The target, a putative transcriptional regulator from Gammaproteobacteria: MVTNEDRADWHRVDIVAALHKQGLSIRELSVRSGLKPDTLKNALSRAYPKAERIIAEALGLTPETIWPSRYPNGRNTTTNPPSLMN

The starting nanobody: EVQLVESGGGVVQPGGSLRLSCAASGFTGEIANMYWYRQAAGIERELIASILASGRIHYVDSVKGRFTISRDNSENTMYLQMNSLRAEDTGLYYCTALERYLSGGRYQIDFYWGQGTLVTVSS

The two are predicted to dock like this:
Amino acid sequence: MVTNEDRADWHRVDIVAALHKQGLSIRELSVRSGLKPDTLKNALSRAYPKAERIIAEALGLTPETIWPSRYPNGRNTTTNPPSLMN
Amino acid sequence: EVQLVESGGGVVQPGGSLRLSCAASGFTGEIANMYWYRQAAGIERELIASILASGRIHYVDSVKGRFTISRDNSENTMYLQMNSLRAEDTGLYYCTALERYLSGGRYQIDFYWGQGTLVTVSS
């Protein structure tokens, strides 16, 4: 028996909209983070841990909250802070 | 209901200083990221400074070195110290905040805007 009750990844449209409510495009966030303009958007399509952490921080969340399917149980915790917590 | 109340706006001469404050109340979750936006007449709102839940701070280039964002988490109050003000800094300054909270075991976020406080820099 497999339970998937908390596995719904955010839709890319909802991620982009959440950034836009804050006055940010994903391209602007990419540049502000020291990356090329099109780099962060790659996390919307596939696993990209660095970009995921940047996007999640801008939304005040963790990457596992936004993309639970990419972070199976035990992989990403709040106690593993190298990029998320300093 | 989350409310953000800005204060500290006013009229100042070029080269002068103002300190804006924003107090957050009415939240049920946690106020995570907080931001300052400004809007000059006829222009879209511009994000100018942010202080993230992680403590990371960002500024737009036009205000770097002149503006300082800070936050008192014990009172959920954010500040913007504005020095060396210029005529192009004139506008409505908005406090904004991202609230995060658990609902059904998952985090949710909401984003809120204050009413704005007017800053006028005139010679």
């Amino acid at each position: 028996m497999v339970t998937n009750e908390d596995r719904a990844d955010w839709h890319r449209v909802d991620i982009v909209a959440a950034l836009h409510k804050q006055g940010l495009s994903i391209r602007e966030l990419s540049v502000r983070s020291g990356l090329k303009p099109d780099t962060l958007k790659n996390a919307l399509s596939r696993a990209y841990p660095k970009a995921e952490r940047i996007i999640a921080e801008a939304l005040g969340l963790t990457p596992e909250t936004i993309w639970p399917s990419r972070y199976p149980n035990g992989r990403n915790t709040t106690t593993n802070p190298p990029s998320l917590m300093n | 209901e989350v409310q953000l109340v800005e204060s500290g706006g006013g009229v100042v001469q070029p080269g002068g200083s103002l300190r804006l404050s924003c107090a957050a109340s009415g939240f049920t979750g946690e106020i995570a990221n907080m931001y300052w936006y400004r809007q000059a007449a006829g222009i879209e709102r511009e994000l100018i400074a942010s202080i993230l839940a992680s403590g990371r701070i960002h500024y737009v280039d036009s205000v770097k070195g002149r503006f300082t964002i800070s936050r008192d988490n014990s009172e959920n109050t954010m500040y913007l110290q504005m020095n060396s003000l210029r005529a192009e800094d004139t506008g409505l300054y908005y406090c904004t905040a991202l609230e995060r909270y658990l609902s059904g075991g998952r985090y949710q976020i909401d984003f809120y805007w204050g009413q704005g406080t007017l800053v006028t820099v005139s010679s």

The site comprised two helical stretches of the target, one bearing Lys21 and Gln22, the other running through Glu57, Ala58 and Leu59 into a loop at Gly60 and Leu61. Numbering is sequential along each chain rather than by antibody convention, and all substitutions were in the binder. Nothing was measured: structures and effects on binding alike were computed predictions.

## Mutant 1: I109V

Binder Ile109, in CDR3, lay against target Trp10, Leu59 and Leu61. I109V ranked higher than the start and became the current lead. Valine kept only Leu61 of those partners, but its backbone hydrogen-bonded to target Lys21. Binder Arg100 also reached Leu61, while binder Tyr37 lost its packing. The smaller side chain may have let CDR3 settle differently.

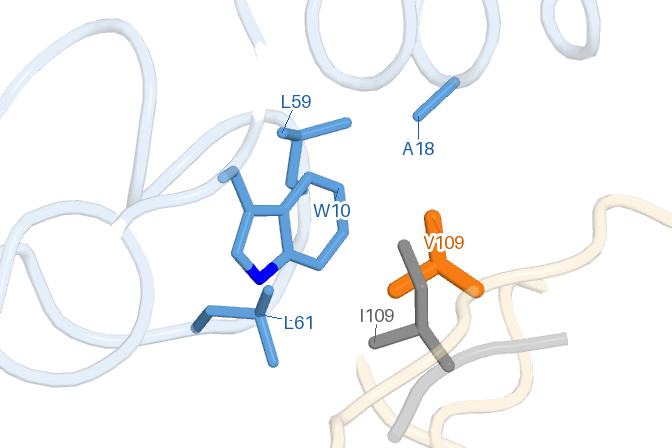
I109V, with the old side chain gray, the new one orange, and target Trp10, Ala18, Leu59 and Leu61 blue. Throughout, dashed lines are the polar contacts of just the one model drawn; the text follows the consensus of the predictions, so the two can differ.

## Mutant 2: L52Y, S103R, V109I

Binder Leu52 touched target Glu57, Ser103 had no stable partner, and Val109 met target Lys21 and Leu61. Together the substitutions were predicted to be beneficial, and all were carried forward. Tyr52 stayed on Glu57, Arg103 remained free, and Ile109 contacted target Ala18, Leu59 and Leu61. Since valine had just outranked isoleucine, the gain probably arose from the other changes.

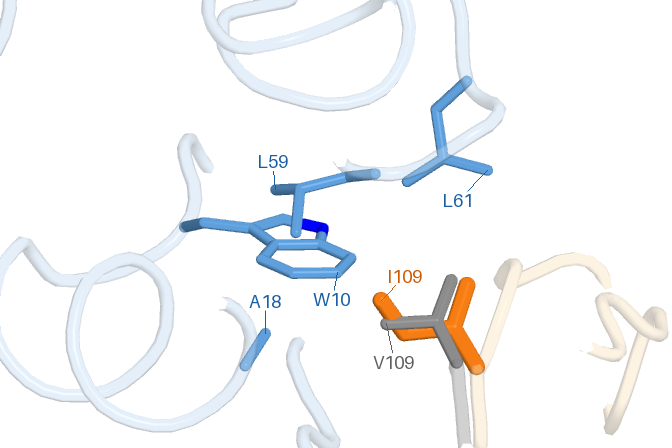
V109I beside target Trp10, Ala18, Leu59 and Leu61.

## Mutant 3: Y52L, L98I

Binder Tyr52 rested on target Glu57, and binder Leu98 on target Leu59. This mutant ranked lower than the current lead. Both replacements kept those partners, and binder Arg106 added a hydrogen bond to the backbone of target Asp6, so the contacts did not explain the decline.

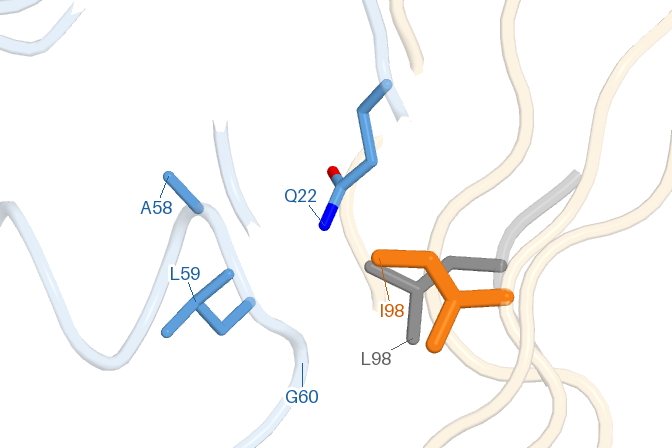
L98I among target Gln22, Ala58, Leu59 and Gly60.

## Mutant 4: Y52I

Here the only change was to the CDR2 tyrosine lying on target Glu57. Predicted binding was greatly reduced. Isoleucine scarcely reached the glutamate, suggesting that a short, β-branched side chain covered it less well than a flat ring.

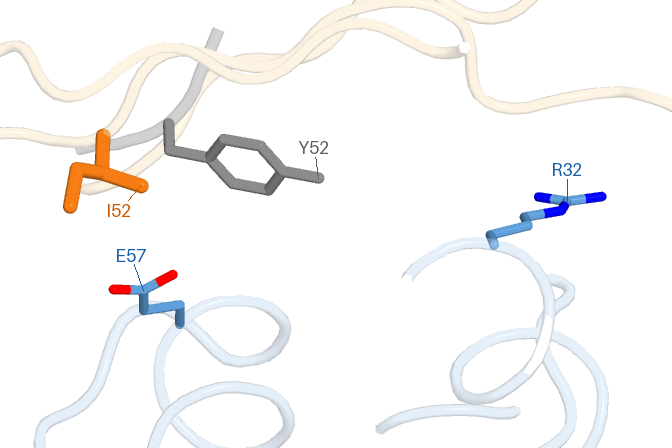
Y52I near target Arg32 and Glu57.

## Mutant 5: L98Q, Q108Y

Binder Leu98 made a nonpolar contact with target Leu59, whereas binder Gln108 had no lasting partner. The pair was predicted to be strongly deleterious. Tyr108 stayed unengaged, while Gln98 hydrogen-bonded to target Gln22 and the backbone of Ala58 and Gly60. Those bonds may not have repaid the cost of stripping water from an amide, although neither substitution was tried alone.

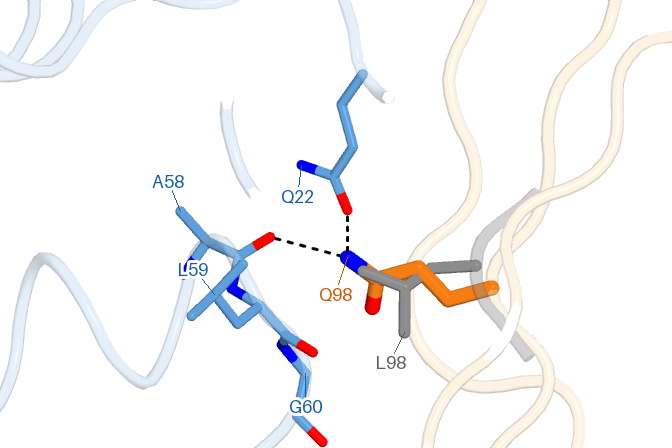
L98Q with target Gln22, Ala58, Leu59 and Gly60.

## Mutant 6: H58Y, L98Q

Binder His58 grazed target Arg32, and binder Leu98 adjoined target Leu59. The mutant ranked far lower. In a shifted pose, Tyr58 lay against Arg32 and Gln98 bonded to target Gln22 and the Ala58 backbone. Two large losses sharing L98Q suggested that position 98 favored a hydrocarbon side chain.

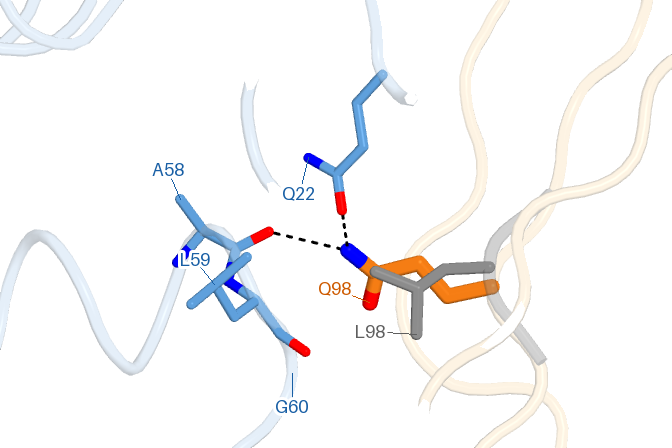
L98Q facing target Gln22, Ala58, Leu59 and Gly60.

## Mutant 7: R106Y, F111Q

In CDR3, Arg106 had no persistent contact, while Phe111 covered target Lys21 and Gln22. Replacing both sharply reduced predicted binding. The binder moved, and Tyr106 met target Glu64, Thr65 and Pro68, but Gln111 only brushed Gln22, and binder Leu98 and Ile109 left target Leu59. New peripheral contacts apparently could not replace central packing.

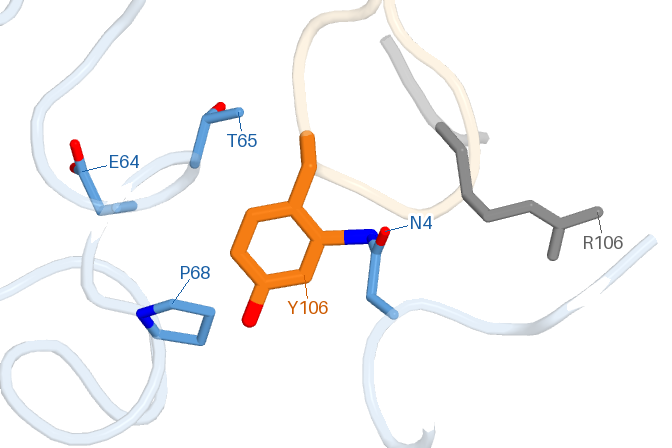
R106Y near target Glu64, Thr65 and Pro68, with the old binder laid onto the new pose.

## Mutant 8: R100L, F111W

Binder Arg100 hydrogen-bonded to the backbone of target Gly60 and leaned on Leu61; binder Phe111 lay over target Lys21 and Gln22. This combination ranked far below the current lead. No reliable binding arrangement emerged. Leucine's inability to donate a side-chain hydrogen bond, tryptophan's bulk, or both could have been responsible.

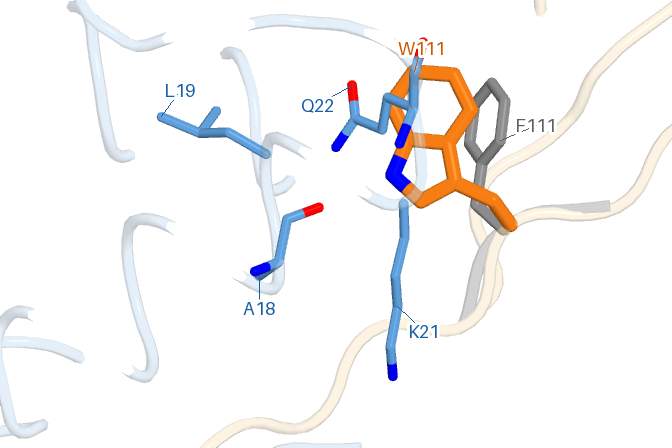
F111W laid onto the earlier pose, near target Ala18, Leu19, Lys21 and Gln22.

## Mutant 9: Y35D, R106N

Tyr35, in CDR1, hydrogen-bonded to target Gln22, and binder Arg106 lacked a regular partner. The predicted effect was severely deleterious. The binder could not be placed with confidence. Suspicion fell mainly on Y35D, which exchanged a contacting ring for a short, charged group, but this pair did not separate the effects.

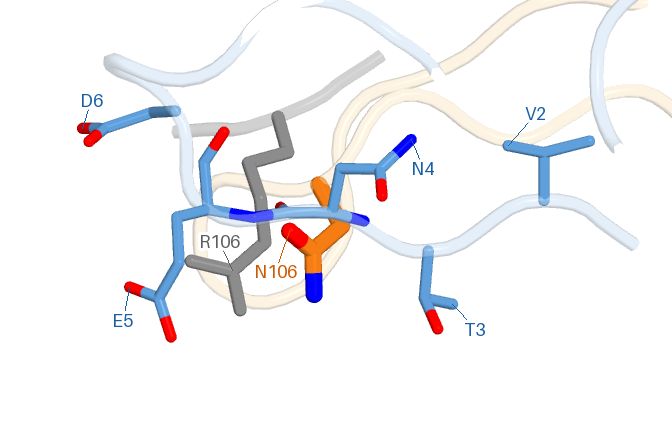
R106N laid onto the earlier pose, beside target Val2 through Asp6.

## Mutant 10: Y52F, I109V

Binder Tyr52 contacted target Glu57, and binder Ile109 sat among target Ala18, Leu59 and Leu61. Predicted binding was improved, and this mutant became the current lead. Phe52 retained Glu57, implying that the hydroxyl was dispensable. Val109 touched Leu61 and regained its backbone bond to target Lys21, consistent with its earlier benefit, though each substitution's share was unresolved.

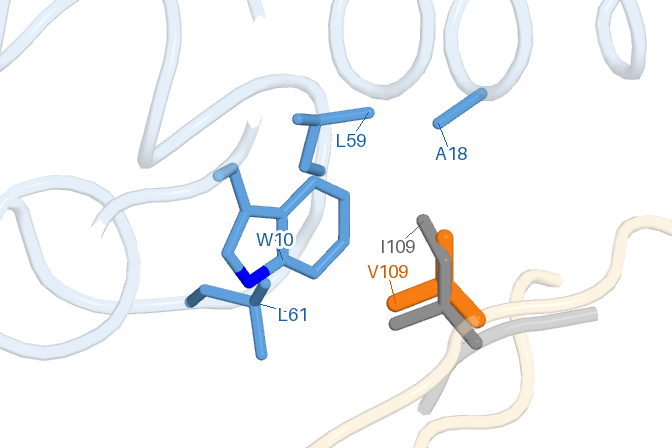
I109V among target Trp10, Ala18, Leu59 and Leu61.

## Mutant 11: N33I

Asn33, in CDR1, hydrogen-bonded to the target backbone at Glu57 and Ala58. N33I ranked far lower, and its placement was uncertain. An amide can satisfy carbonyls exposed at the end of a helix, a role that isoleucine presumably left unfilled.

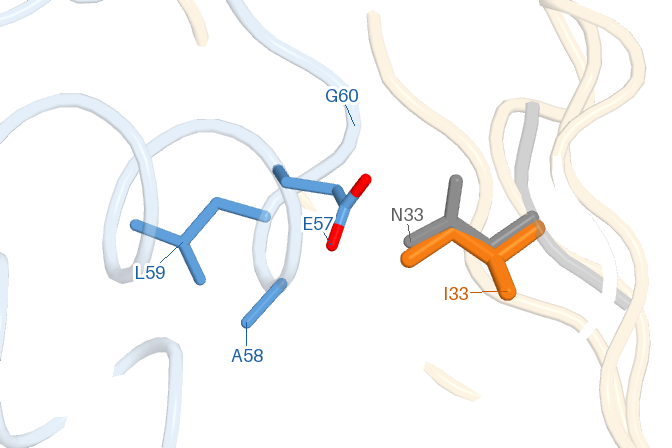
N33I laid onto the earlier pose, against target Glu57 through Gly60.

## Mutant 12: R56K, V109E, F111H

Binder Arg56 formed a salt bridge with target Glu57, Val109 engaged target Lys21 and Leu61, and Phe111 covered target Lys21 and Gln22. The three substitutions greatly reduced predicted binding. No dependable complex was modelled. Making two hydrophobic contacts polar was one plausible cause, and shortening the basic side chain another.

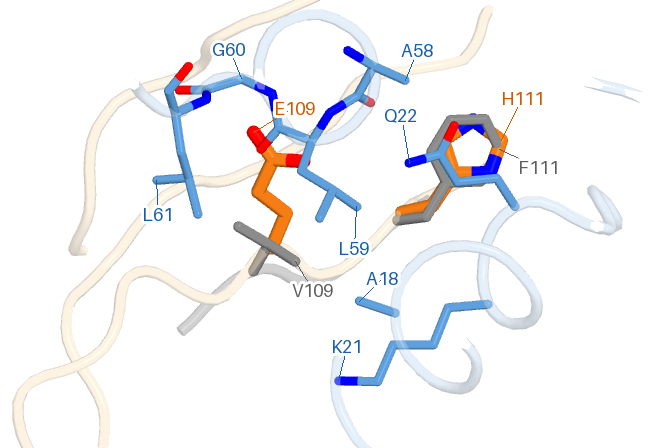
V109E and F111H laid onto the earlier pose, near target Lys21, Gln22, Leu59 and Leu61.

## Mutant 13: H58Y

In the current lead, His58 of CDR2 made no consistent contact. H58Y was predicted to be roughly neutral and was not retained. Tyrosine reached target Arg32 and binder Arg56 gained packing against target Glu57, without evident benefit. This strengthened the case against L98Q in mutant 6.

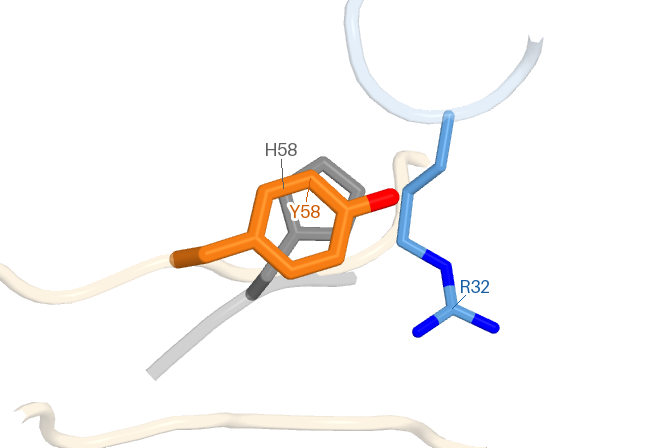
H58Y beside target Arg32.

## Mutant 14: N33I, Y35W, R100P

Binder Asn33 and Arg100 bonded to the target backbone, while binder Tyr35 now only skimmed target Gln22 and Ala58. The mutant ranked far lower and had no well-defined orientation. N33I alone had sufficed for a large loss, so little could be inferred about tryptophan or proline.

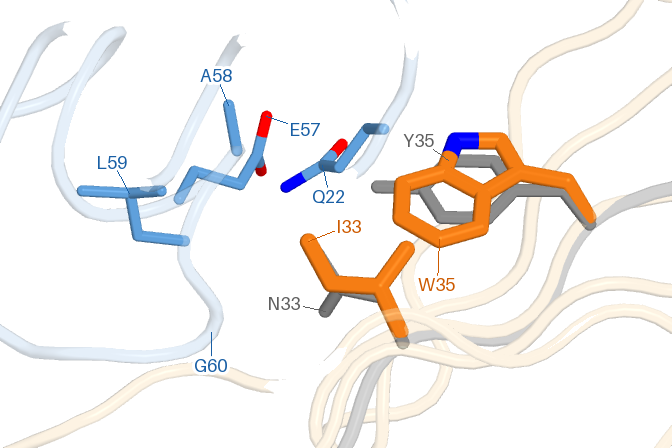
N33I and Y35W laid onto the earlier pose, near target Gln22 and Glu57 through Gly60.

## Mutant 15: R56K, R100Y

Binder Arg56 paired with target Glu57, and binder Arg100 held target Gly60 and Leu61. Exchanging both arginines was predicted to be highly deleterious. The new contacts could not be assigned. Lysine preserved the charge and tyrosine offered bulk, but neither reproduced guanidinium's hydrogen-bonding geometry, which may have mattered at either position.

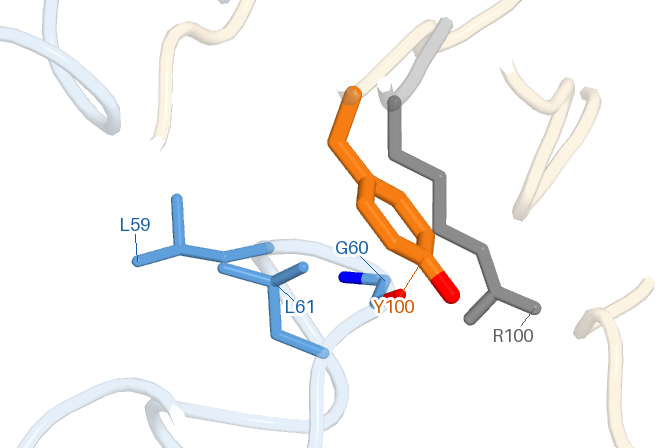
R100Y laid onto the earlier pose, beside target Leu59, Gly60 and Leu61.

## Mutant 16: Y107F, F111R

Binder Tyr107 lay against target Leu61 and Thr65, and binder Phe111 against target Lys21 and Gln22. Predicted binding was much reduced, with no trustworthy pose. Arginine may have brought a like charge too near Lys21, although a role for the lost tyrosine hydroxyl was not excluded.

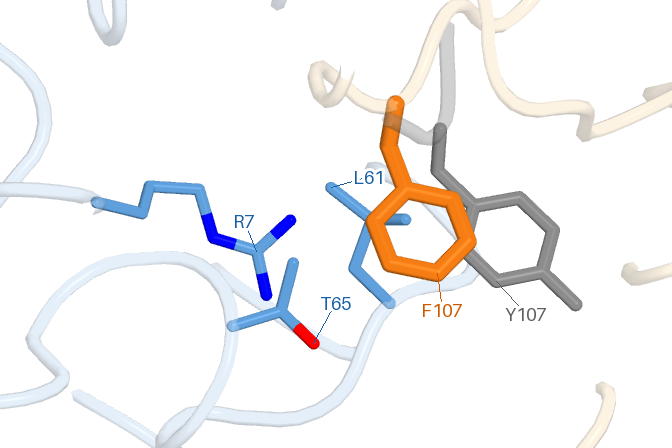
Y107F with target Arg7, Leu61 and Thr65.

## Mutant 17: Y35D

Binder Tyr35 made only glancing contact with target Gln22 and Ala58. Y35D by itself ranked far lower, leaving the complex poorly defined. So light a contact did not account for the loss; perhaps the ring supported neighboring binder residues, or a carboxylate was costly to bury.

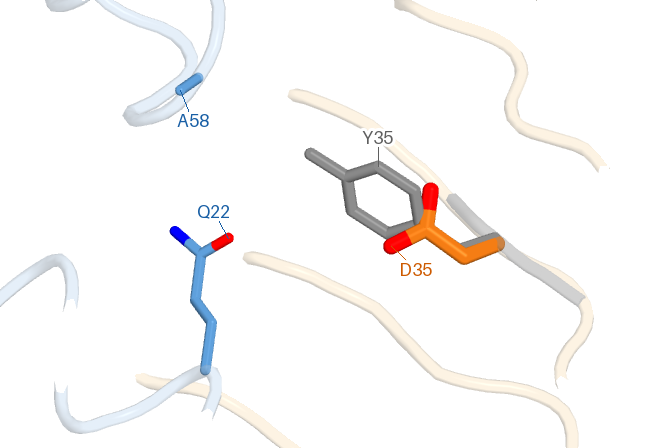
Y35D laid onto the earlier pose, near target Gln22 and Ala58.

## Mutant 18: N33Q, F111Y

Binder Asn33 bonded to the backbone of target Glu57 and Ala58, and binder Phe111 rested on target Lys21 and Gln22. These conservative substitutions were together predicted to be strongly deleterious. No convincing placement was found, suggesting that at least one position had little tolerance for an added methylene or hydroxyl.

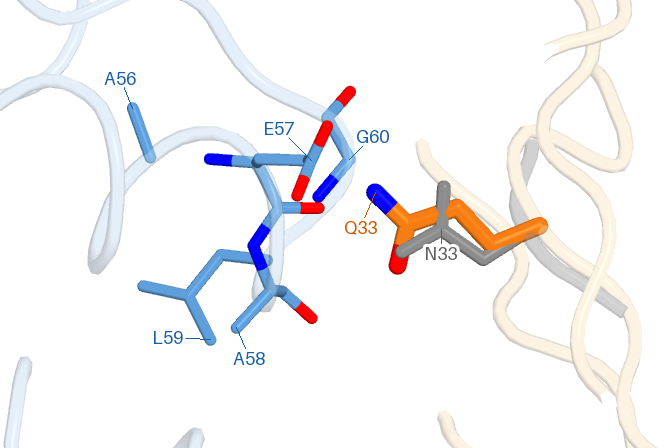
N33Q laid onto the earlier pose, beside target Ala56 through Gly60.

## The preferred design

Mutant 10 was best overall, ranking far higher than the start through the net substitutions L52F, S103R and I109V. Its modelled interface was moderately confident.

Its sequence: EVQLVESGGGVVQPGGSLRLSCAASGFTGEIANMYWYRQAAGIERELIASIFASGRIHYVDSVKGRFTISRDNSENTMYLQMNSLRAEDTGLYYCTALERYLRGGRYQVDFYWGQGTLVTVSS

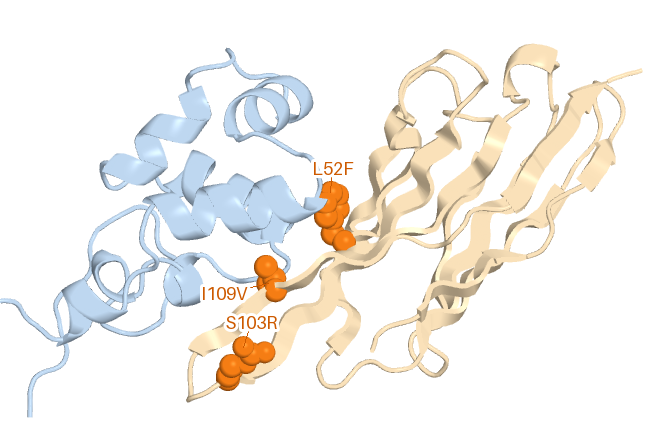
The final complex, with the target pale blue, the binder pale orange and side chains differing from the start as orange spheres.

The predictions favored a binder with nonpolar packing from CDR3: Leu98 on target Gln22 and Leu59, Phe111 on target Lys21 and Gln22, Tyr107 on target Leu61 and Thr65, and a small Val109 on Leu61. In CDR2, they preferred an aromatic ring at position 52 over target Glu57. Around these, the favored design set Asn33 and Arg100 against the target backbone, with salt bridges from binder Arg56 to target Glu57 and from binder Asp110 to target Lys21. Evidence was most direct for binder positions 33, 35, 52 and 109; the other contacts named here were varied only in combinations, and Asp110 never.

The predictions argued against isoleucine at binder position 33 or 52 and aspartate in place of Tyr35, and less directly against glutamine at 98 and the replacements tried for Arg56, Arg100 and Phe111. They favored preserving the central packing and backbone hydrogen bonds over adding contacts at the rim.